# Designing a helical minibinder against TusB

A methionine sits at the heart of this binding site, with acidic side chains on one flank and a nonpolar patch on the other. It belongs to the target, the sulfurtransferase complex subunit TusB from Halomonadaceae.

Target sequence: MLHILNKPPHSDAAVQMLNALSNGDSVVLIEDGVQAALYPEWQGWATSAASIFMLAEDAISRGIHSIAITHGLPLIEMDGFVALTEQHEQIISWY

Starting binder, 86 residues: MRRRRRRRRELRELIEEVRQLIQEYKKEYKEIKKIAKKKRERLRRRGKKKKAAEVEEVGRKVLREFRRTIIELFKFLKFLQRLLRQ

A model of the two together, with the target as the first chain:
């Protein structure tokens, strides 16, 4: 399943998303969800169940792109995001 | 039985229309991004930093709405494909 999160890591939406993860899932952080780069202690970073990606456009617009690069966080462009939508049978948005 | 075949054909046609619409939205997304970048760079070269920032902000808002629409179209496509497999 592909999870799309547009809320910060402390939000109810982020907590519910983490509880719903299964092995082989992917997560794309968009909009305010890219704020997770500011919280290295976020439990989402410790998960082994899912691959977590951050939309580069939103990281840039919120001023955290260099922090994401420095910490080696996975950044994807819009084409990479579209590819993830094609790889999964179901898509769920958390907002 | 004949009504079921007609419904399945109509469903395949709808799936193809949604695929084509997704491709059109993807093309427009790329064009808007390119135009906004070009306009920002021209304004910055002319020293018009405030106008360049306005173009950047408006462009990001428009691209966000296109992205949200593309995501919803993919969700609809996946739903239709599941119906076809039933």
């Amino acid at each position: 399943m592909l999870h799309i999160l547009n809320k910060p890591p402390h939000s109810d939406a982020a907590v519910q998303m983490l509880n719903a993860l299964s092995n082989g899932d992917s997560v794309v952080l968009i909009e305010d969800g890219v704020q997770a780069a500011l919280y290295p202690e976020w439990q989402g970073w410790a998960t082994s169940a899912a691959s977590i990606f951050m939309l580069a456009e939103d990281a840039i617009s919120r001023g955290i792109h260099s922090i994401a690069i420095t910490h080696g966080l996975p950044l994807i462009e819009m084409d990479g995001f579209v590819a993830l939508t094609e790889q999964h049978e179901q898509i769920i948005s958390w907002y | 039985m004949r009504r079921r075949r007609r419904r399945r054909r109509e469903l395949r046609e709808l799936i193809e229309e949604v695929r084509q619409l997704i491709q059109e939205y993807k093309k427009e997304y790329k064009e808007i991004k390119k135009i906004a970048k070009k306009k920002r760079e021209r304004l910055r070269r002319r020293g018009k930093k405030k106008k360049a920032a306005e173009v950047e902000e408006v462009g990001r808002k428009v691209l966000r709405e296109f992205r949200r629409t593309i995501i919803e179209l993919f969700k609809f496509l996946k739903f239709l494909q599941r119906l076809l497999r039933q």

The binder meets the site with two helices. Each variant mutates the best binder so far, called the parent. All structures and binding effects here are computed rather than measured, so they may be mistaken.

## Tyr29His/Ile70Val/Lys75His

In the first helix, Tyr29 touches target Glu57 and Met78. In the second, Ile70 also meets Met78, while Lys75 lies against target Ile91 and hydrogen-bonds to Ser93.

Predicted affinity increases greatly, and this variant becomes the parent. His29 keeps a hydrogen bond to target Glu57, Val70 stays on Met78, and His75 adds Ile92 to the lysine's contacts. A closer fit along the target strand may help, but no single mutation can be credited.

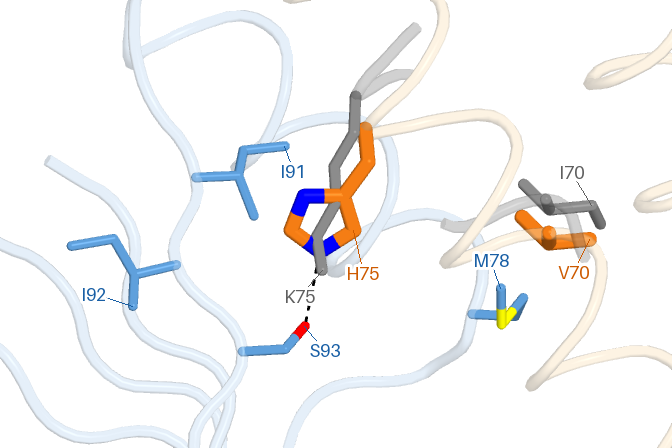
Lys75His and Ile70Val, with old side chains gray, new ones orange, and target Met78, Ile91, Ile92 and Ser93 blue. Dashes in these pictures mark polar contacts in a single prediction; the text counts only contacts that most of the models share.

## His75Met/Arg82Tyr

His75 lies along target Ile91 to Ser93, while Arg82, near the binder's end, grazes target Gln90.

The variant is predicted to bind far worse, and no reliable complex emerges. Methionine is a poor substitute for histidine's hydrogen bonding, although Tyr82 may also contribute.

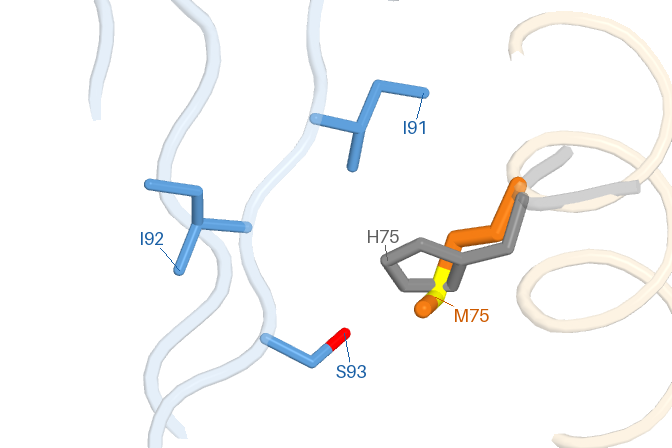
His75Met laid onto the parent's pose, near target Ile91, Ile92 and Ser93.

## Lys30Leu/Arg68Phe

Lys30, in the first helix, forms a salt bridge with target Asp79. Arg68, in the second, pairs with target Glu31.

Predicted affinity decreases sharply, leaving the binder's placement uncertain. Nonpolar replacements probably deprive these carboxylates of their partners.

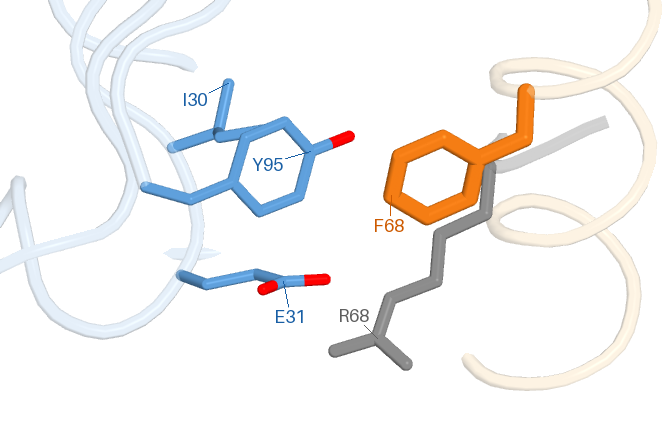
Arg68Phe beside target Ile30, Glu31 and Tyr95.

## Arg68Tyr/Arg85Tyr

Tyrosine replaces both Arg68, the partner of target Glu31, and Arg85, which only brushes target Glu89.

This variant is predicted to bind worse. Tyr68 hydrogen-bonds to target Asn6 and touches Ile30, Glu31 and Tyr95, while binder Tyr85 finds no lasting partner. The new contacts may not repay the lost charge pairing, even though binder Arg64 now bridges to target Glu31.

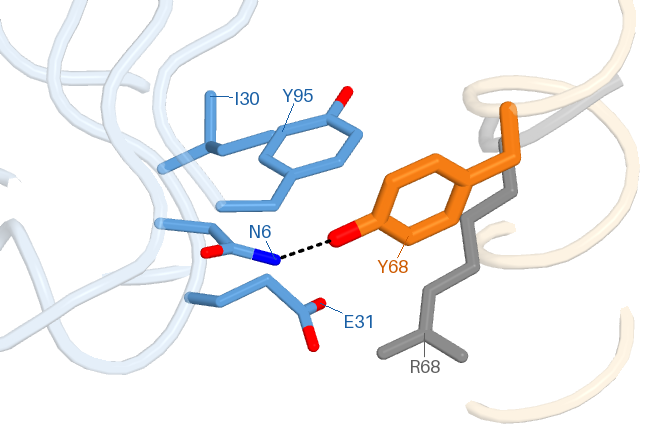
Arg68Tyr among target Asn6, Ile30, Glu31 and Tyr95.

## Lys30Glu/Arg67Ile

Lys30 pairs with target Asp79. Arg67, in the second helix, forms salt bridges with target Glu31, Glu57 and Asp58 while resting against Leu55 and Met78.

A large decrease in predicted affinity follows, with no dependable model of the complex. Glu30 probably repels target Asp79, and Ile67 may lack the necessary reach, but these effects cannot be separated.

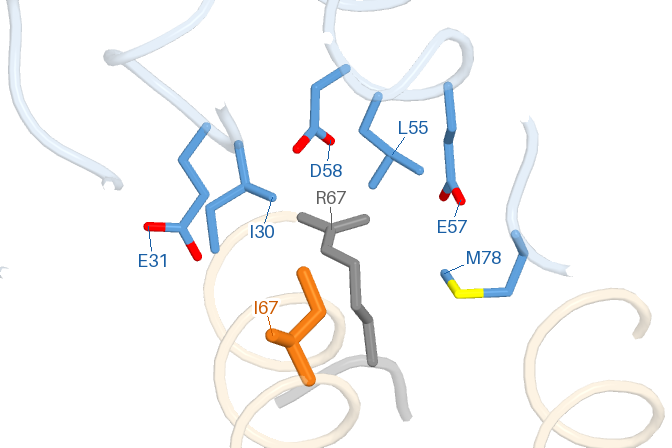
Arg67Ile near target Glu31, Leu55, Glu57, Asp58 and Met78.

## Arg67Asn

Here Arg67, which spans the target's acidic cluster and Met78, changes alone.

The variant is predicted to bind much worse and cannot be placed reliably. Position 67 therefore matters in itself, probably because a side chain as short as asparagine cannot cover the same surface.

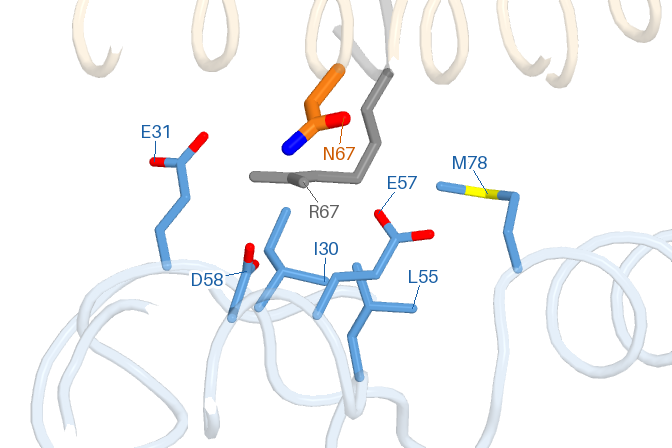
Arg67Asn near target Glu31, Leu55, Glu57, Asp58 and Met78.

## Phe74Trp/Arg82Ala

Phe74, in the second helix, sits against target Phe81, Val82, Thr85 and Ile91. Binder Arg82 has only a glancing contact with target Gln90.

Predicted affinity decreases steeply, and no clear binding arrangement remains. Tryptophan may be too bulky for this patch, though an effect of Ala82 is not excluded.

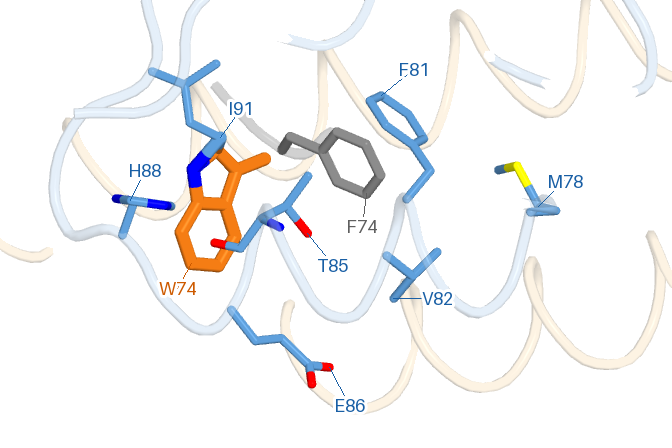
Phe74Trp facing target Phe81, Val82, Thr85 and Ile91.

## Gln23Glu/His75Tyr

Gln23, in the first helix, skims target Val82. His75 touches target Ile91 and Ile92 and hydrogen-bonds to Ser93.

The pair is predicted to bind far worse, without a trustworthy structure. Tyrosine may be too long to reproduce histidine's hydrogen bond, and Glu23 adds negative charge near an acidic surface.

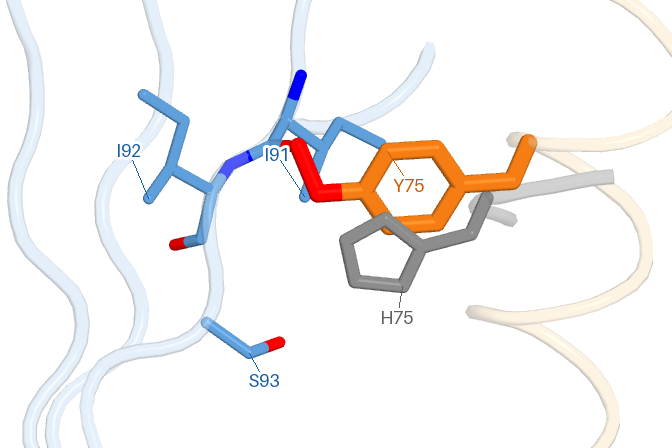
His75Tyr beside target Ile91, Ile92 and Ser93.

## Phe74Val

Valine replaces the Phe74 ring that contacts target Phe81, Val82, Thr85 and Ile91.

Predicted affinity increases, and the mutation is carried forward. Val74 touches only target Thr85 and Ile91, and binder Arg67 loses its hold on target Glu31 and Leu55 while settling against Glu57. These contacts do not explain the gain, but a smaller side chain may let the helix seat more easily.

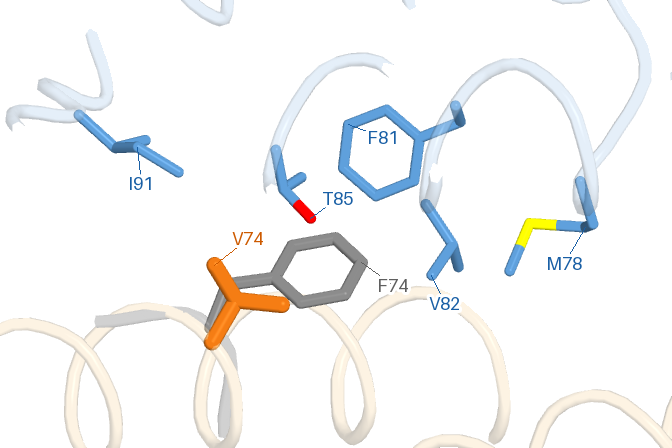
Phe74Val facing target Phe81, Val82, Thr85 and Ile91.

## Ile71Tyr/Val74Tyr

Ile71 nestles against target Ile4 and Phe81. One helical turn away, Val74 meets target Thr85 and Ile91.

With both tyrosines, the design is predicted to bind much worse, and its position is unresolved. Large rings with polar tips probably crowd this mostly nonpolar patch.

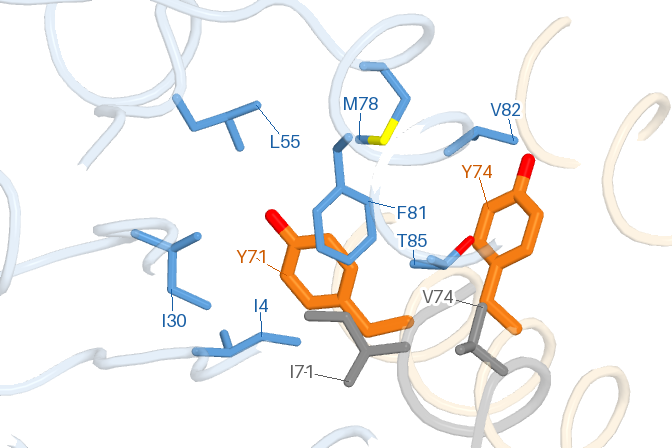
Ile71Tyr and Val74Tyr near target Ile4, Phe81, Val82 and Thr85.

## His75Ile

His75, which lies on target Ile91 and Ile92 and bonds to Ser93, now changes alone.

Predicted affinity decreases greatly, and no convincing complex is found. Isoleucine's side chain cannot hydrogen-bond, suggesting that nonpolar contact alone is insufficient here.

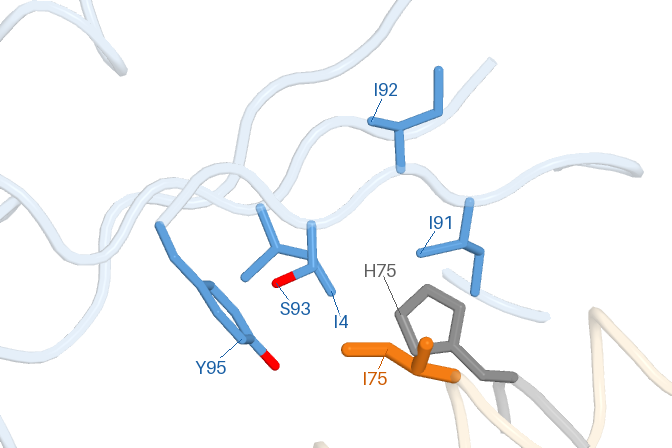
His75Ile near target Ile4, Ile91, Ile92, Ser93 and Tyr95.

## Arg67Tyr

In the current parent, Arg67 pairs with target Glu57 and Asp58 and touches Met78.

Predicted affinity is about unchanged, so the parent stays. Tyr67 rests on target Leu55, Glu57 and Met78 and hydrogen-bonds to the Met78 backbone. A long side chain with a polar tip can apparently make up for the lost salt bridges.

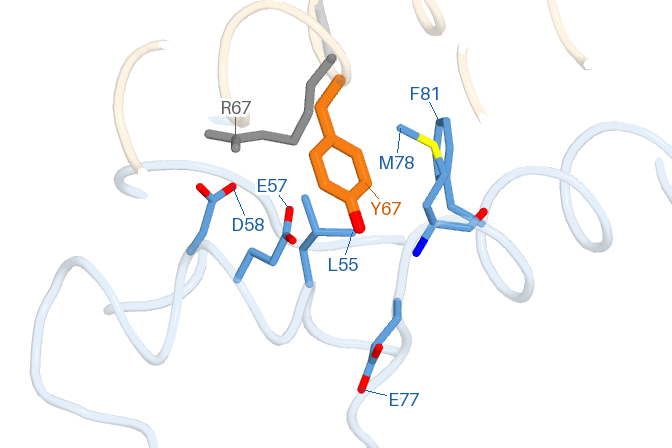
Arg67Tyr among target Leu55, Glu57, Asp58 and Met78.

## Arg60Tyr

Arg60, earlier in the second helix, makes only marginal contact with target Ser61.

This variant is predicted to bind better and becomes the parent. Tyr60 lies against target Asp58 and Ser61 and hydrogen-bonds to Asp58 and Arg62, while binder Arg67 regains target Glu31 and Leu55. The gain probably comes from anchoring a loosely engaged edge of the interface.

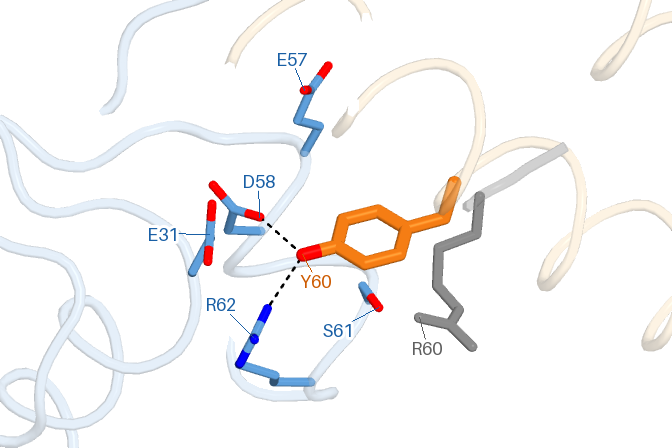
Arg60Tyr beside target Asp58, Ser61 and Arg62.

## Arg67Asn with Tyr60 present

Asparagine again replaces Arg67, which here contacts target Glu31, Leu55, Glu57, Asp58 and Met78.

Predicted affinity decreases. Asn67 hydrogen-bonds to target Glu57 and touches Met78, but covers less surface. The penalty is milder than before, perhaps because Tyr60 helps hold the helix in place.

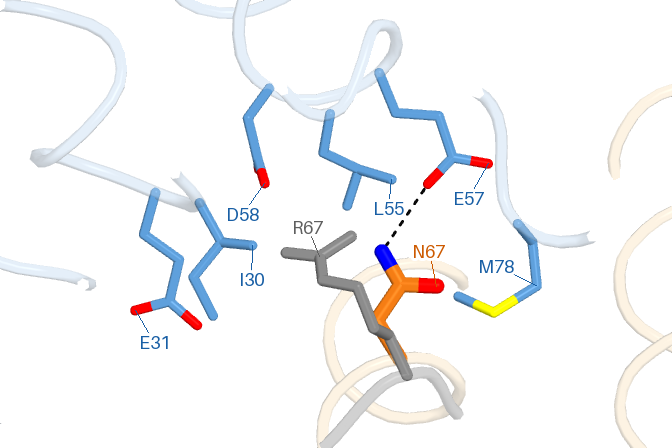
Arg67Asn among target Glu31, Leu55, Glu57, Asp58 and Met78.

## Arg8Lys/Lys27Gly

Arg8 and Lys27 lie in the first helix, and neither has a persistent target contact.

The variant is predicted to bind about as well as the parent and is not kept. Neither replacement engages the target, which probably explains the indifference.

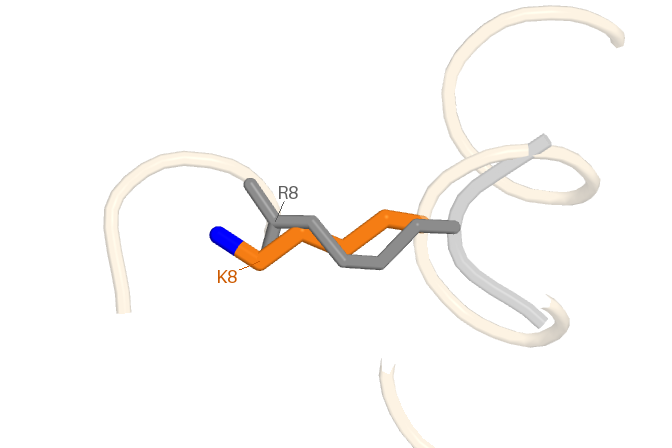
Arg8Lys, with no target residue close enough to draw.

## Lys26Leu

Lys26, in the first helix, forms a salt bridge with target Asp79 and leans on Val82.

Predicted affinity holds roughly steady, and the parent keeps its lysine. Leu26 touches target Met78, Asp79 and Val82, while binder His29 loses its hydrogen bond to target Glu57. Added nonpolar contact may offset the polar losses.

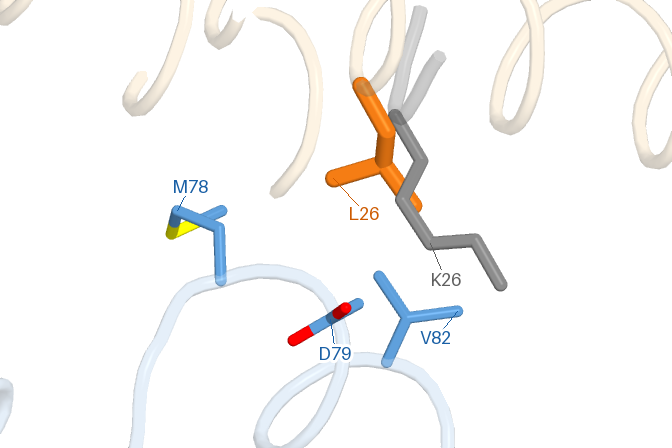
Lys26Leu beside target Met78, Asp79 and Val82.

## Ile32Val

Ile32, also in the first helix, has no regular partner on the target.

Predicted binding is essentially the same, and the mutation is left behind. Val32 also stays clear of the target, so the missing carbon probably matters little.

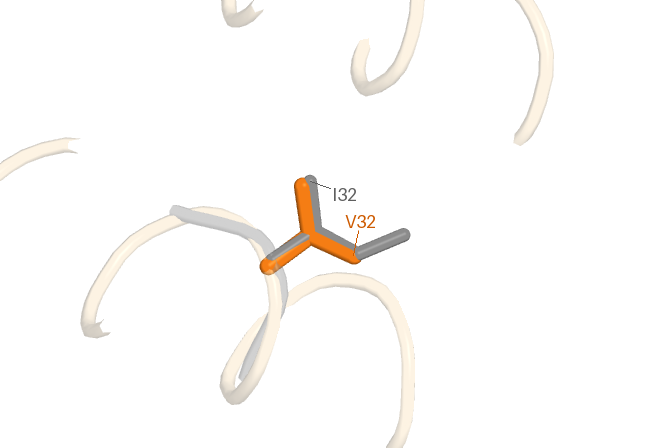
Ile32Val, with no target residue near enough to show.

## His75Ile with Tyr60 present

Isoleucine again replaces His75, the partner of target Ile91, Ile92 and Ser93.

The variant is predicted to bind far worse. This time the complex can be modelled, and Ile75 touches only target Ile91. Losing target Ile92 and the Ser93 hydrogen bond is the likely cost.

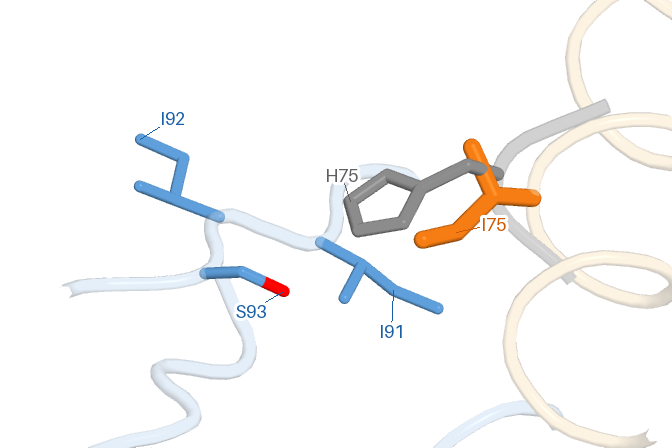
His75Ile beside target Ile91, Ile92 and Ser93.

## Arg40Ala/Leu63Arg

Arg40, in the first helix, makes no lasting target contact. Leu63, in the second, just reaches target Glu57.

Predicted affinity increases, and both mutations are kept. Arg63 forms a salt bridge with target Glu57, which binder Tyr60 now also touches, while Ala40 stays out of the interface. The new charge pair is a plausible cause, although neither mutation is tested alone.

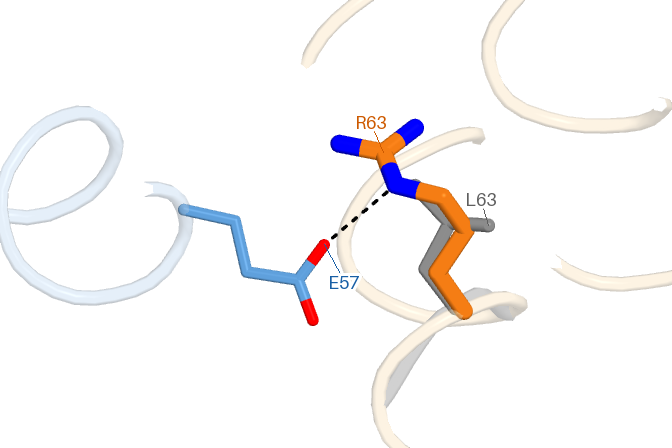
Leu63Arg beside target Glu57.

## The final design and what TusB wants

The best design overall carries Tyr29His/Arg40Ala/Arg60Tyr/Leu63Arg/Ile70Val/Phe74Val/Lys75His and is predicted to bind far better than the start, in a confidently modelled complex.

Final sequence: MRRRRRRRRELRELIEEVRQLIQEYKKEHKEIKKIAKKKAERLRRRGKKKKAAEVEEVGYKVRREFRRTVIELVHFLKFLQRLLRQ

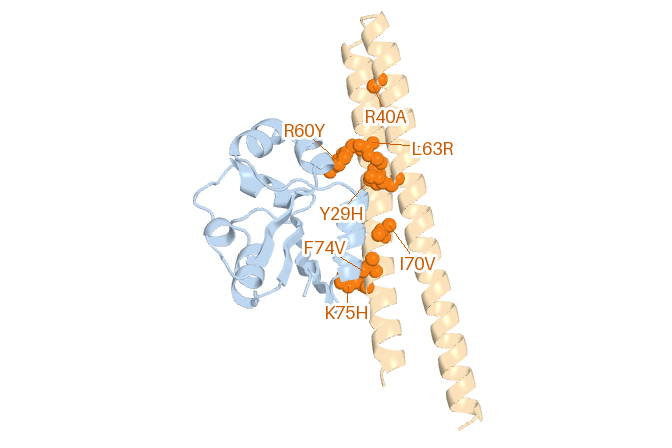
The final complex, with the target pale blue, the binder pale orange, and side chains that differ from the start as orange spheres.

The predictions favor compact nonpolar side chains at the center, where binder Val70, Ile71 and Val74 cover target Ile4, Met78, Phe81, Thr85 and Ile91. On either side they favor rings that can hydrogen-bond: binder His75 toward target Ser93, and binder Tyr60 toward target Asp58 and Arg62.

Around the target's acidic residues, the predictions generally favor positive charge, with binder Lys30, Arg63 and Arg68 facing target Asp79, Glu57 and Glu31, respectively, though that evidence comes from paired mutations. Binder position 67 needs reach and a polar tip, which either arginine or tyrosine supplies. Positions 8, 26, 27 and 32 tolerate the changes tried.

The predictions argue against shortening position 67 or replacing His75 with a nonpolar residue and, less certainly, against large aromatics at 71 and 74 or removing the positive charges at 30 and 68.